# A nanobody against an archaeal Lrp/AsnC regulator

The target is an archaeal transcriptional regulator of the Lrp/AsnC family, or possibly one domain of it.

Target sequence: MNESITAYVLIKTEVGKTDFVLKDILDIPKVSKGTMVTGDYDIVVEIVSDSVDDILSTVAQEIRQIRDVTETKTLIGTKLPSYSPRGNL

Its site runs from helical Lys23, Asp24, Leu26 and Asp27, through a loop of Ile28, Pro29, Lys30 and Val31, into strand residues Ser32, Lys33 and Gly34. Helical Glu62 lies nearby.

The starting binder is a nanobody: QVQLVESGGGLVQAGASLRLSCAASGSLDNPIGKIMGWYRQAPGKQRELVAAISMRRGLTNYADSVKGRFTISRDRAKNMVYLQMNSLKPEDTAVYYCNFRYLIDGERKESWGQGTQVTVSS

The predicted pose of the binder on its target:
């Protein structure tokens, strides 16, 4: 069963470099969304793919290779937490 | 405001080739993240990505179903993108839409072409 997977990649950048990193992120066609955020991370990236391997390859080979990216944290979405009437009906 | 002009569709037999072209025109105030490409939609199906390329960096993304058969390329100076479609199969039959997405002032924008029919007979 080939369902699409959504992943969120949290990115830290070097101080003062977030705009430059965001430009490079937005030039990755596999990235569906990239947004500057506040807090411990500077950018949140959304990747939608049929394959966890493709997501991890995109992170390793396209995102982490961008100059001034200092940390990434990848959160793989699951299909399990859908609303469902699994209790006694 | 961006306008997209597509060309190159048609009716061909299985195994044949076609080349799609798309030109973007219009004035843009300092866009970033410029991605051009094609999506396709067969009757009764959702629109799906075929291929995309970043205009600044040339990075590509292909649907698995077209890898090794289709090649996307760009001409940055002319704001054009091309899709070389080889080894066409009946399942490639669809309306192919040129797509251009970008950001201006933090706001995501997207433009679509009118579509060009590609029909592959067996």
């Amino acid at each position: 069963m080939n369902e699409s997977i959504t992943a969120y990649v949290l990115i830290k950048t070097e101080v003062g470099k977030t705009d430059f990193v965001l430009k490079d992120i937005l030039d990755i066609p596999k990235v569906s969304k990239g947004t500057m955020v506040t807090g411990d991370y500077d950018i949140v990236v959304e990747i939608v793919s049929d394959s966890v391997d493709d997501i991890l390859s995109t992170v390793a080979q396209e995102i982490r290779q961008i100059r001034d990216v200092t940390e990434t944290k990848t959160l793989i979405g699951t299909k399990l937490p859908s609303y469902s009437p699994r209790g006694n009906l | 405001q961006v306008q997209l002009v597509e060309s190159g569709g048609g009716l061909v037999q299985a195994g044949a080739s076609l080349r799609l072209s798309c030109a973007a025109s219009g004035s843009l105030d300092n866009p970033i993240g410029k991605i051009m490409g094609w999506y396709r939609q067969a009757p009764g199906k959702q629109r799906e990505l075929v291929a995309a390329i970043s205009m600044r960096r040339g990075l590509t993304n292909y649907a698995d179903s077209v890898k090794g058969r289709f090649t996307i390329s760009r001409d940055r100076a002319k704001n054009m993108v091309y899709l070389q479609m080889n080894s066409l199969k009946p399942e490639d039959t669809a309306v192919y839409y040129c797509n251009f997405r970008y950001l201006i002032d933090g706001e995501r924008k997207e433009s679509w072409g009118q579509g060009t029919q590609v029909t592959v007979s067996s």

Numbering is sequential along each chain and follows no antibody scheme. Nothing here is measured in a laboratory: every structure and every effect is a computed prediction. Each candidate is built on, and compared with, the template, meaning the best design so far.

## The binding loops along the site

The model suggests that Arg56Gln with Arg108Gln leaves affinity far lower than before. In the template, CDR2 Arg56 forms salt bridges with target Asp24 and Asp27, while CDR3 Arg108 hydrogen-bonds to the backbone of target Ser32. The candidate has no reliable placement. Glutamine can donate hydrogen bonds but has no charge, so losing the salt bridges is a plausible cause.

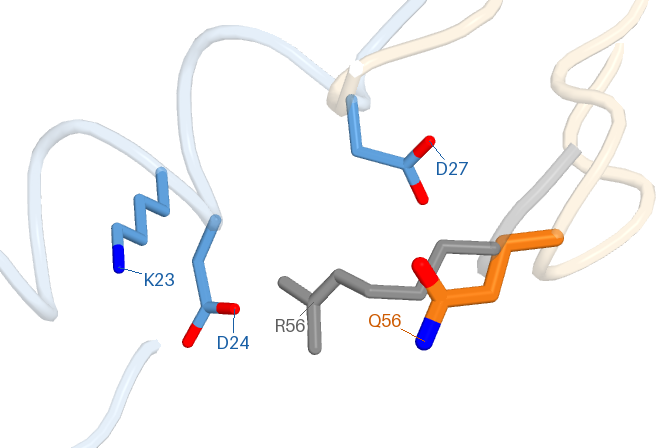
Arg56Gln beside target Lys23, Asp24 and Asp27, with the old side chain gray, the new one orange and target residues blue. Here and below, any dashes link polar atoms that lie close in one sampled model; the text goes by what most predictions agree on, which may be fewer bonds.

The Ile35Val, Thr60Arg candidate looks like a much worse binder in prediction. CDR1 Ile35 rests against target Asp27 and Pro29, and CDR2 Thr60 only grazes that proline. The model cannot dock this candidate convincingly. Valine may leave a gap, or arginine may crowd the edge.

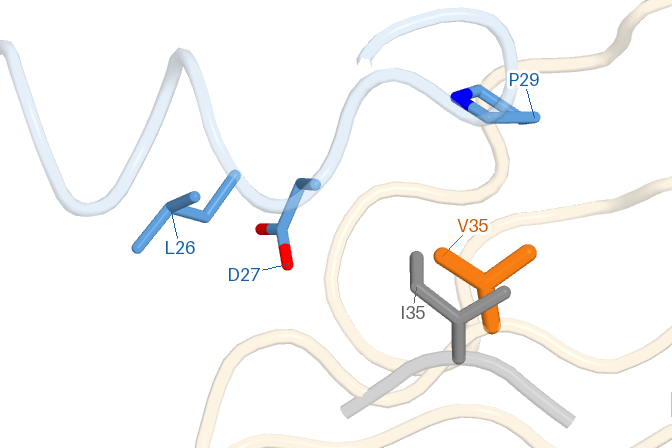
Ile35Val beside target Leu26, Asp27 and Pro29.

Arg57Leu with Glu110Asn is predicted to make the binder tighter. CDR2 Arg57 hydrogen-bonds to the backbone of target Asp24 and lies against Asp27. Leucine gives up that bond but packs against both aspartates, and binder Ser54 gains a hydrogen bond to Asp27 itself. Even acidic residues offer carbon atoms to pack against. CDR3 position 110 has no lasting contact either way, though its lost charge could matter. Both changes enter the template.

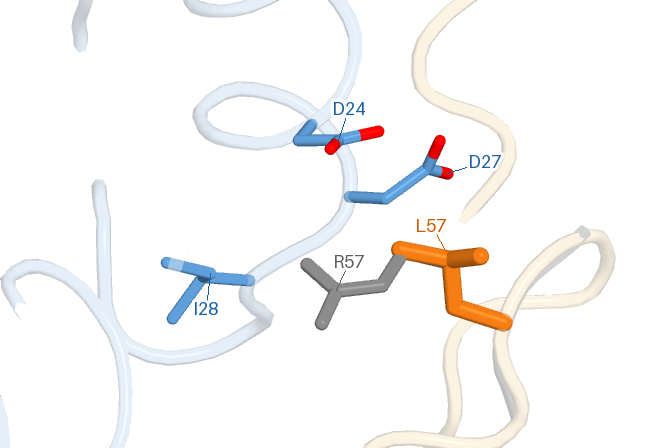
Arg57Leu beside target Asp24, Asp27 and Ile28.

With Leu57His and Leu59Arg, the nanobody is expected to bind far less tightly. Of these CDR2 leucines, Leu57 covers target Asp24 and Asp27, and Leu59 meets target Ile28. No dependable complex emerges. Both replacements are more polar and may spoil the packing.

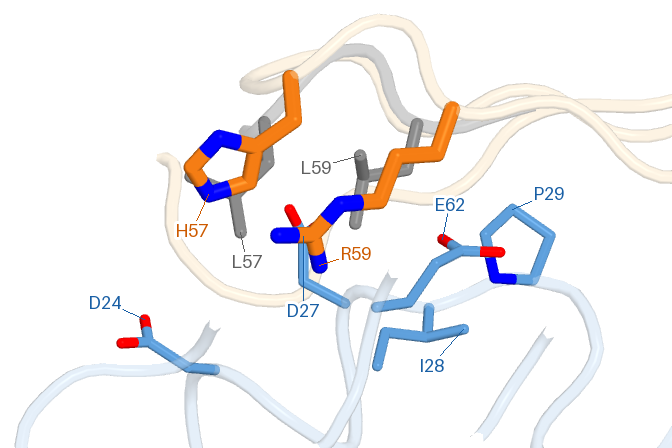
Leu59Arg and Leu57His beside target Asp24, Asp27, Ile28, Pro29 and Glu62.

## CDR3 and the target's strand

Next come Leu103Ala and Arg108Gln, and modelled binding rises. Binder Leu103 leans on target Leu26, which alanine scarcely reaches. Gln108 keeps the bond to the target's Ser32 backbone and adds packing against Lys33, where a neutral side chain may be more welcome than a positive one.

Elsewhere, binder Ile32 reaches target Lys23 and binder Arg101 bonds to the target's Leu26 backbone. Binder Arg56 loses a bond to the Lys23 backbone, and Leu57 leaves Asp24. Both changes are kept. Since Gln108 is tolerated here, Arg56Gln becomes the likelier cause of the first candidate's drop.

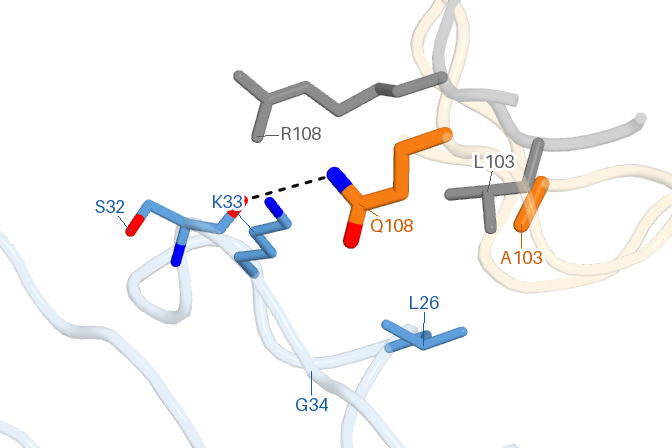
Arg108Gln and Leu103Ala beside target Leu26, Ser32, Lys33 and Gly34.

## Around the aspartates and the target's loop

Between the template and the Leu28Phe, Leu59Ile candidate, neither is the better predicted binder. CDR1 position 28 makes no consistent contact with either side chain. At binder position 59, isoleucine keeps target Pro29 but lets go of Ile28, so that contact seems dispensable. The template stays.

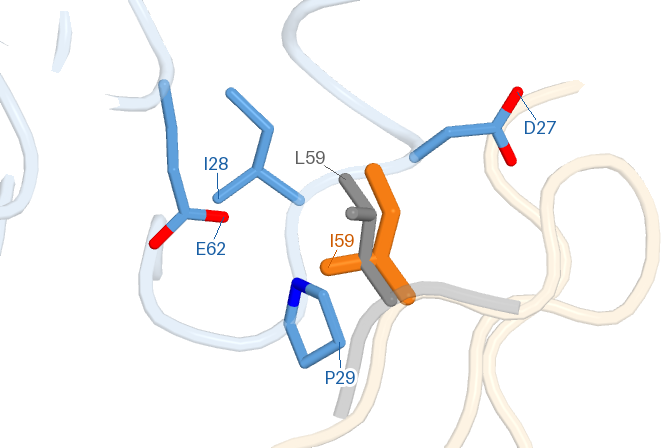
Leu59Ile beside target Asp27, Ile28, Pro29 and Glu62.

The model suggests that Arg56Lys with Asn61Asp lowers affinity greatly. Binder Lys56 still touches target Asp27 but loses the salt bridges to it and Asp24. CDR2 Asp61 adds a salt bridge to target Lys30, which asparagine only packs against. Binder Ser54 loses its side-chain bond and packing with Asp27, and Leu59 slips off target Ile28. Charge alone seems insufficient at position 56: arginine's broad guanidinium group can span carboxylates as lysine's amine may not.

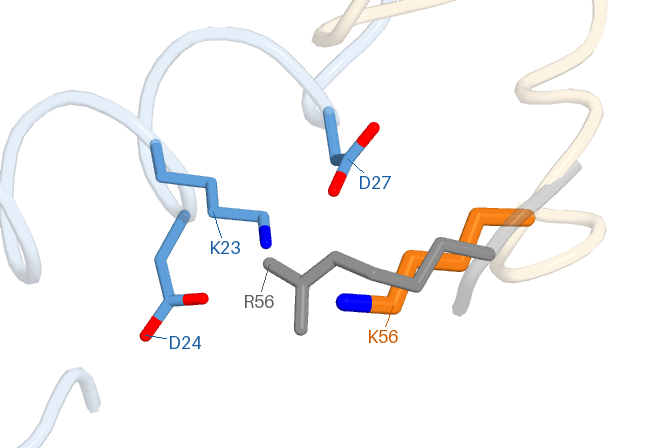
Arg56Lys beside target Lys23, Asp24 and Asp27.

The Ser54Glu, Arg101Met candidate looks far weaker in the model. CDR2 Ser54 hydrogen-bonds to target Asp27, and CDR3 Arg101 to the backbone of target Leu26 and Val31. The candidate finds no trustworthy pose. Glutamate would put negative charge beside an aspartate, and methionine cannot supply arginine's hydrogen bonds, so either could be responsible.

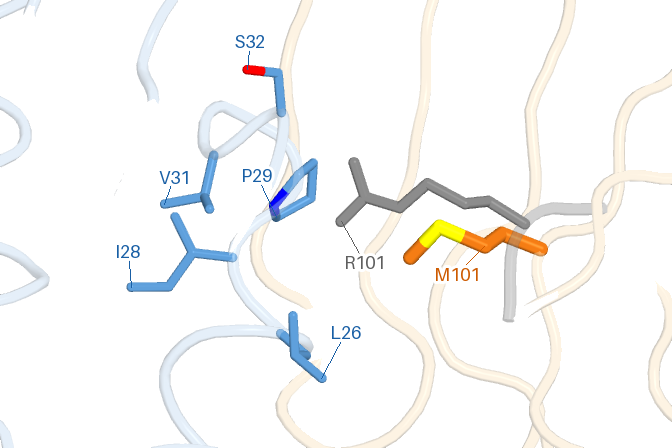
Arg101Met, laid onto the template's pose, beside target Leu26, Ile28, Pro29, Val31 and Ser32.

Gly33Phe with Arg56Tyr likely makes the binder much looser, by prediction. CDR1 Gly33 just brushes target Leu26 and Asp27, and the candidate's placement is uncertain. A phenyl ring may not fit where glycine sits, while tyrosine cannot replace the salt bridges of binder Arg56.

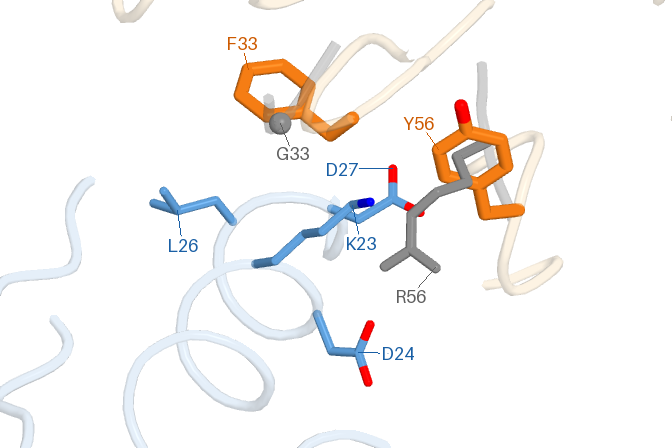
Arg56Tyr and Gly33Phe beside target Lys23, Asp24, Leu26 and Asp27.

Carrying Ile32Gln and Ile53Arg, the nanobody has far weaker computed binding. CDR1 Ile32 packs against target Lys23 and Leu26, while CDR2 Ile53 lies at the fringe of target Pro29. Again no arrangement is reliable. Glutamine may be a poor partner for leucine, and arginine may disturb the binder's own packing.

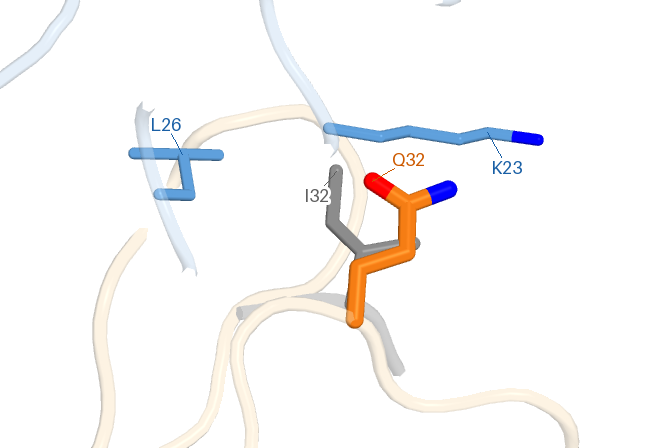
Ile32Gln beside target Lys23 and Leu26.

## Position 57 and its partners

With Lys34Ser and Leu57Ala, binding drops steeply, according to the model. CDR1 position 34 only skims target Asp27, before and after. Binder Ala57 gives up most of leucine's contact with that aspartate, and binder Ser54 loses its bond to the Asp27 side chain. Leucine may help hold this arrangement together, though removing lysine's charge could also hurt.

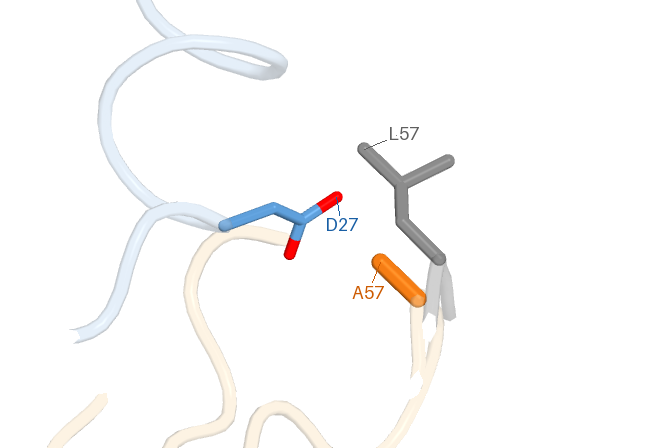
Leu57Ala beside target Asp27.

Of the template and the Lys34Arg, Leu57Ser candidate, the better predicted binder is the template. Binder Arg34 remains marginal to target Asp27, and Ser57, like alanine, hardly reaches it. Lost packing again fits the result. The drop is smaller than the previous one, perhaps because position 34 stays positive and the Ser54 bond survives.

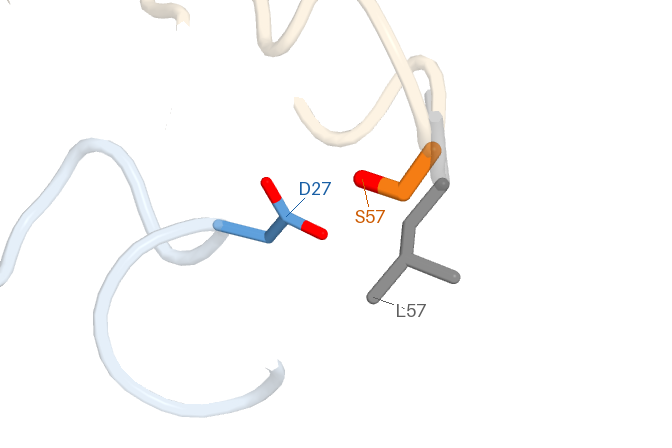
Leu57Ser beside target Asp27.

The model suggests that Leu57Arg with Gln108Arg, restoring the original residues, lowers affinity. Binder Arg57 regains its bond to the target's Asp24 backbone and packs against Asp24 and Asp27. Arg108, however, loses glutamine's bond to target Ser32 and its contact with Lys33. Binder Ile35 leaves Asp27, Ser54 loses its side-chain bond there, and Arg101 trades the backbone of target Leu26 for that of Pro29. Extra positive charge does not appear to help in itself.

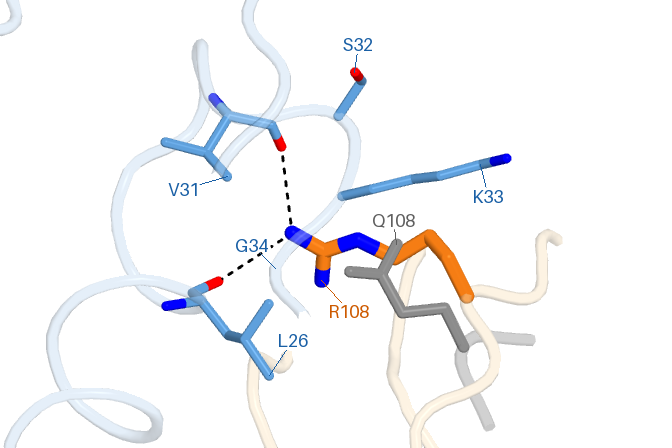
Gln108Arg beside target Leu26, Val31, Ser32, Lys33 and Gly34.

## CDR1 and CDR2 around target Pro29 and Asp27

The Pro31Met, Leu59Ile candidate looks like a better binder in the model. CDR1 position 31 has no stable contact as proline or methionine. Binder Ile59 again keeps target Pro29 and releases Ile28, while Ser54 loses its bond to the Asp27 backbone. These contacts do not explain the gain. Leu59Ile made no difference alongside Leu28Phe, so removing proline may help indirectly by relaxing CDR1. Both changes join the template.

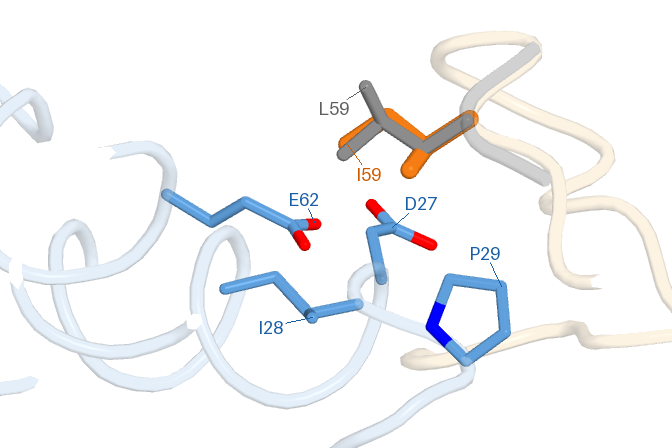
Leu59Ile beside target Asp27, Ile28, Pro29 and Glu62.

Asn61Pro with Ala103Ser is predicted to loosen binding considerably. Binder Pro61 packs against target Pro29 and Lys30, as asparagine does, and Ser103 stays as marginal to target Leu26 as alanine. Binder Ser54, however, gains contact with Pro29 and loses its hydrogen bond to Asp27. Proline's constrained backbone may shift CDR2, although the serine change could contribute.

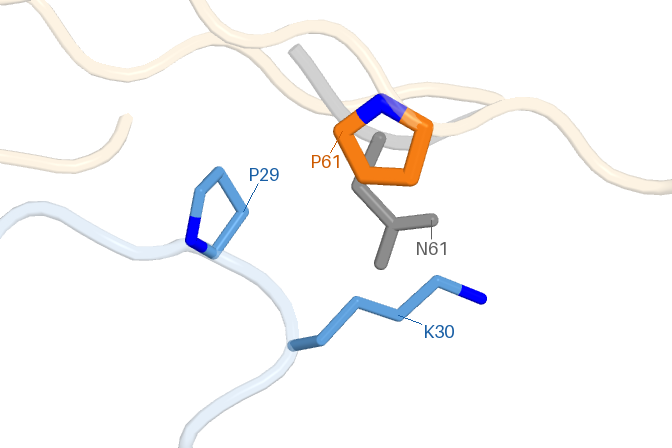
Asn61Pro beside target Pro29 and Lys30.

With Arg56Leu and Ile59Val, the nanobody is expected to bind much less tightly. Binder Leu56 touches target Asp27 but forms no salt bridges, while Val59 retains target Pro29. Binder Ser54 moves from Asp27 toward Pro29, Asn61 leaves Pro29, and Gln108 picks up target Lys33. Leucine removes the like-charge encounter between Arg56 and target Lys23, but that relief seems small beside the lost salt bridges.

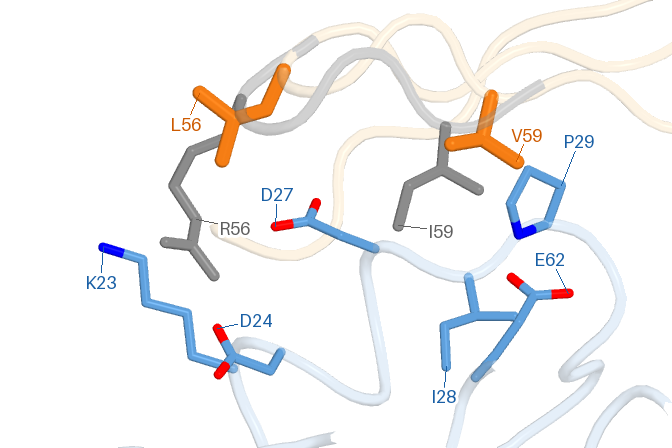
Arg56Leu and Ile59Val beside target Lys23, Asp24, Asp27, Ile28, Pro29 and Glu62.

Given Gly33Pro and Leu57Pro, modelled binding falls sharply. In the template, binder Gly33 skirts target Leu26 and Asp27, and Leu57 packs against Asp27. The candidate yields no credible complex. Proline restricts the backbone and removes its amide hydrogen, so either loop could be distorted.

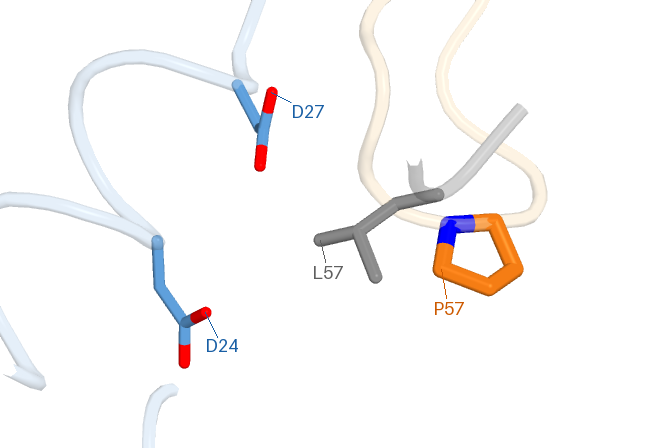
Leu57Pro, laid onto the template's pose, beside target Asp24 and Asp27.

## What the target wants from a binder

The best design carries Pro31Met, Arg57Leu, Leu59Ile, Leu103Ala, Arg108Gln and Glu110Asn. It has a confidently modelled interface and is predicted to bind far better than the starting nanobody.

Its sequence: QVQLVESGGGLVQAGASLRLSCAASGSLDNMIGKIMGWYRQAPGKQRELVAAISMRLGITNYADSVKGRFTISRDRAKNMVYLQMNSLKPEDTAVYYCNFRYAIDGEQKNSWGQGTQVTVSS

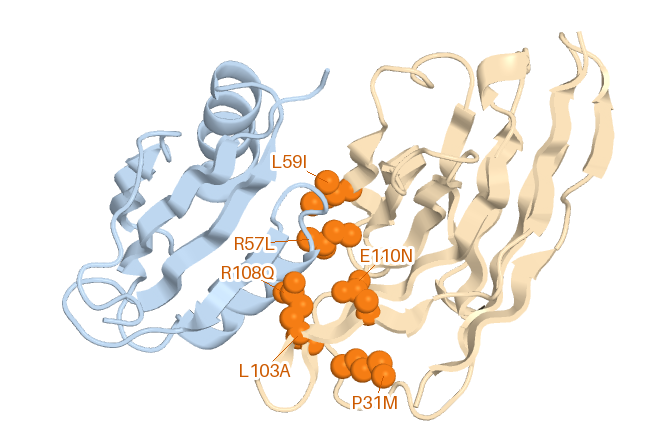
The whole final complex, with the target pale blue, the binder pale orange and side chains that differ from the start as orange spheres.

Changes always come in pairs here, so preferences at single positions are inferences. The predictions favor an interface centered on target Asp27. Binder position 56 wants arginine, bridging Asp24 and Asp27; every candidate replacing it fares far worse. Beside it, they favor a small hydrogen-bonding serine at 54 and leucine's nonpolar bulk at 57.

Around that center, the predictions favor binder Ile32 against target Leu26, with Ile35, leucine or isoleucine at 59, and Asn61 around target Pro29. In CDR3, they favor Arg101 bonding to the backbone of target Leu26, Ile28 and Val31, and neutral Gln108 bonding to that of Ser32. Alanine suffices at binder position 103.

The predictions argue against negative charge at binder position 54, small side chains at 57, replacing Gly33, proline at 57 or 61, and polar or charged substitutes for the isoleucines and leucines that cover the site.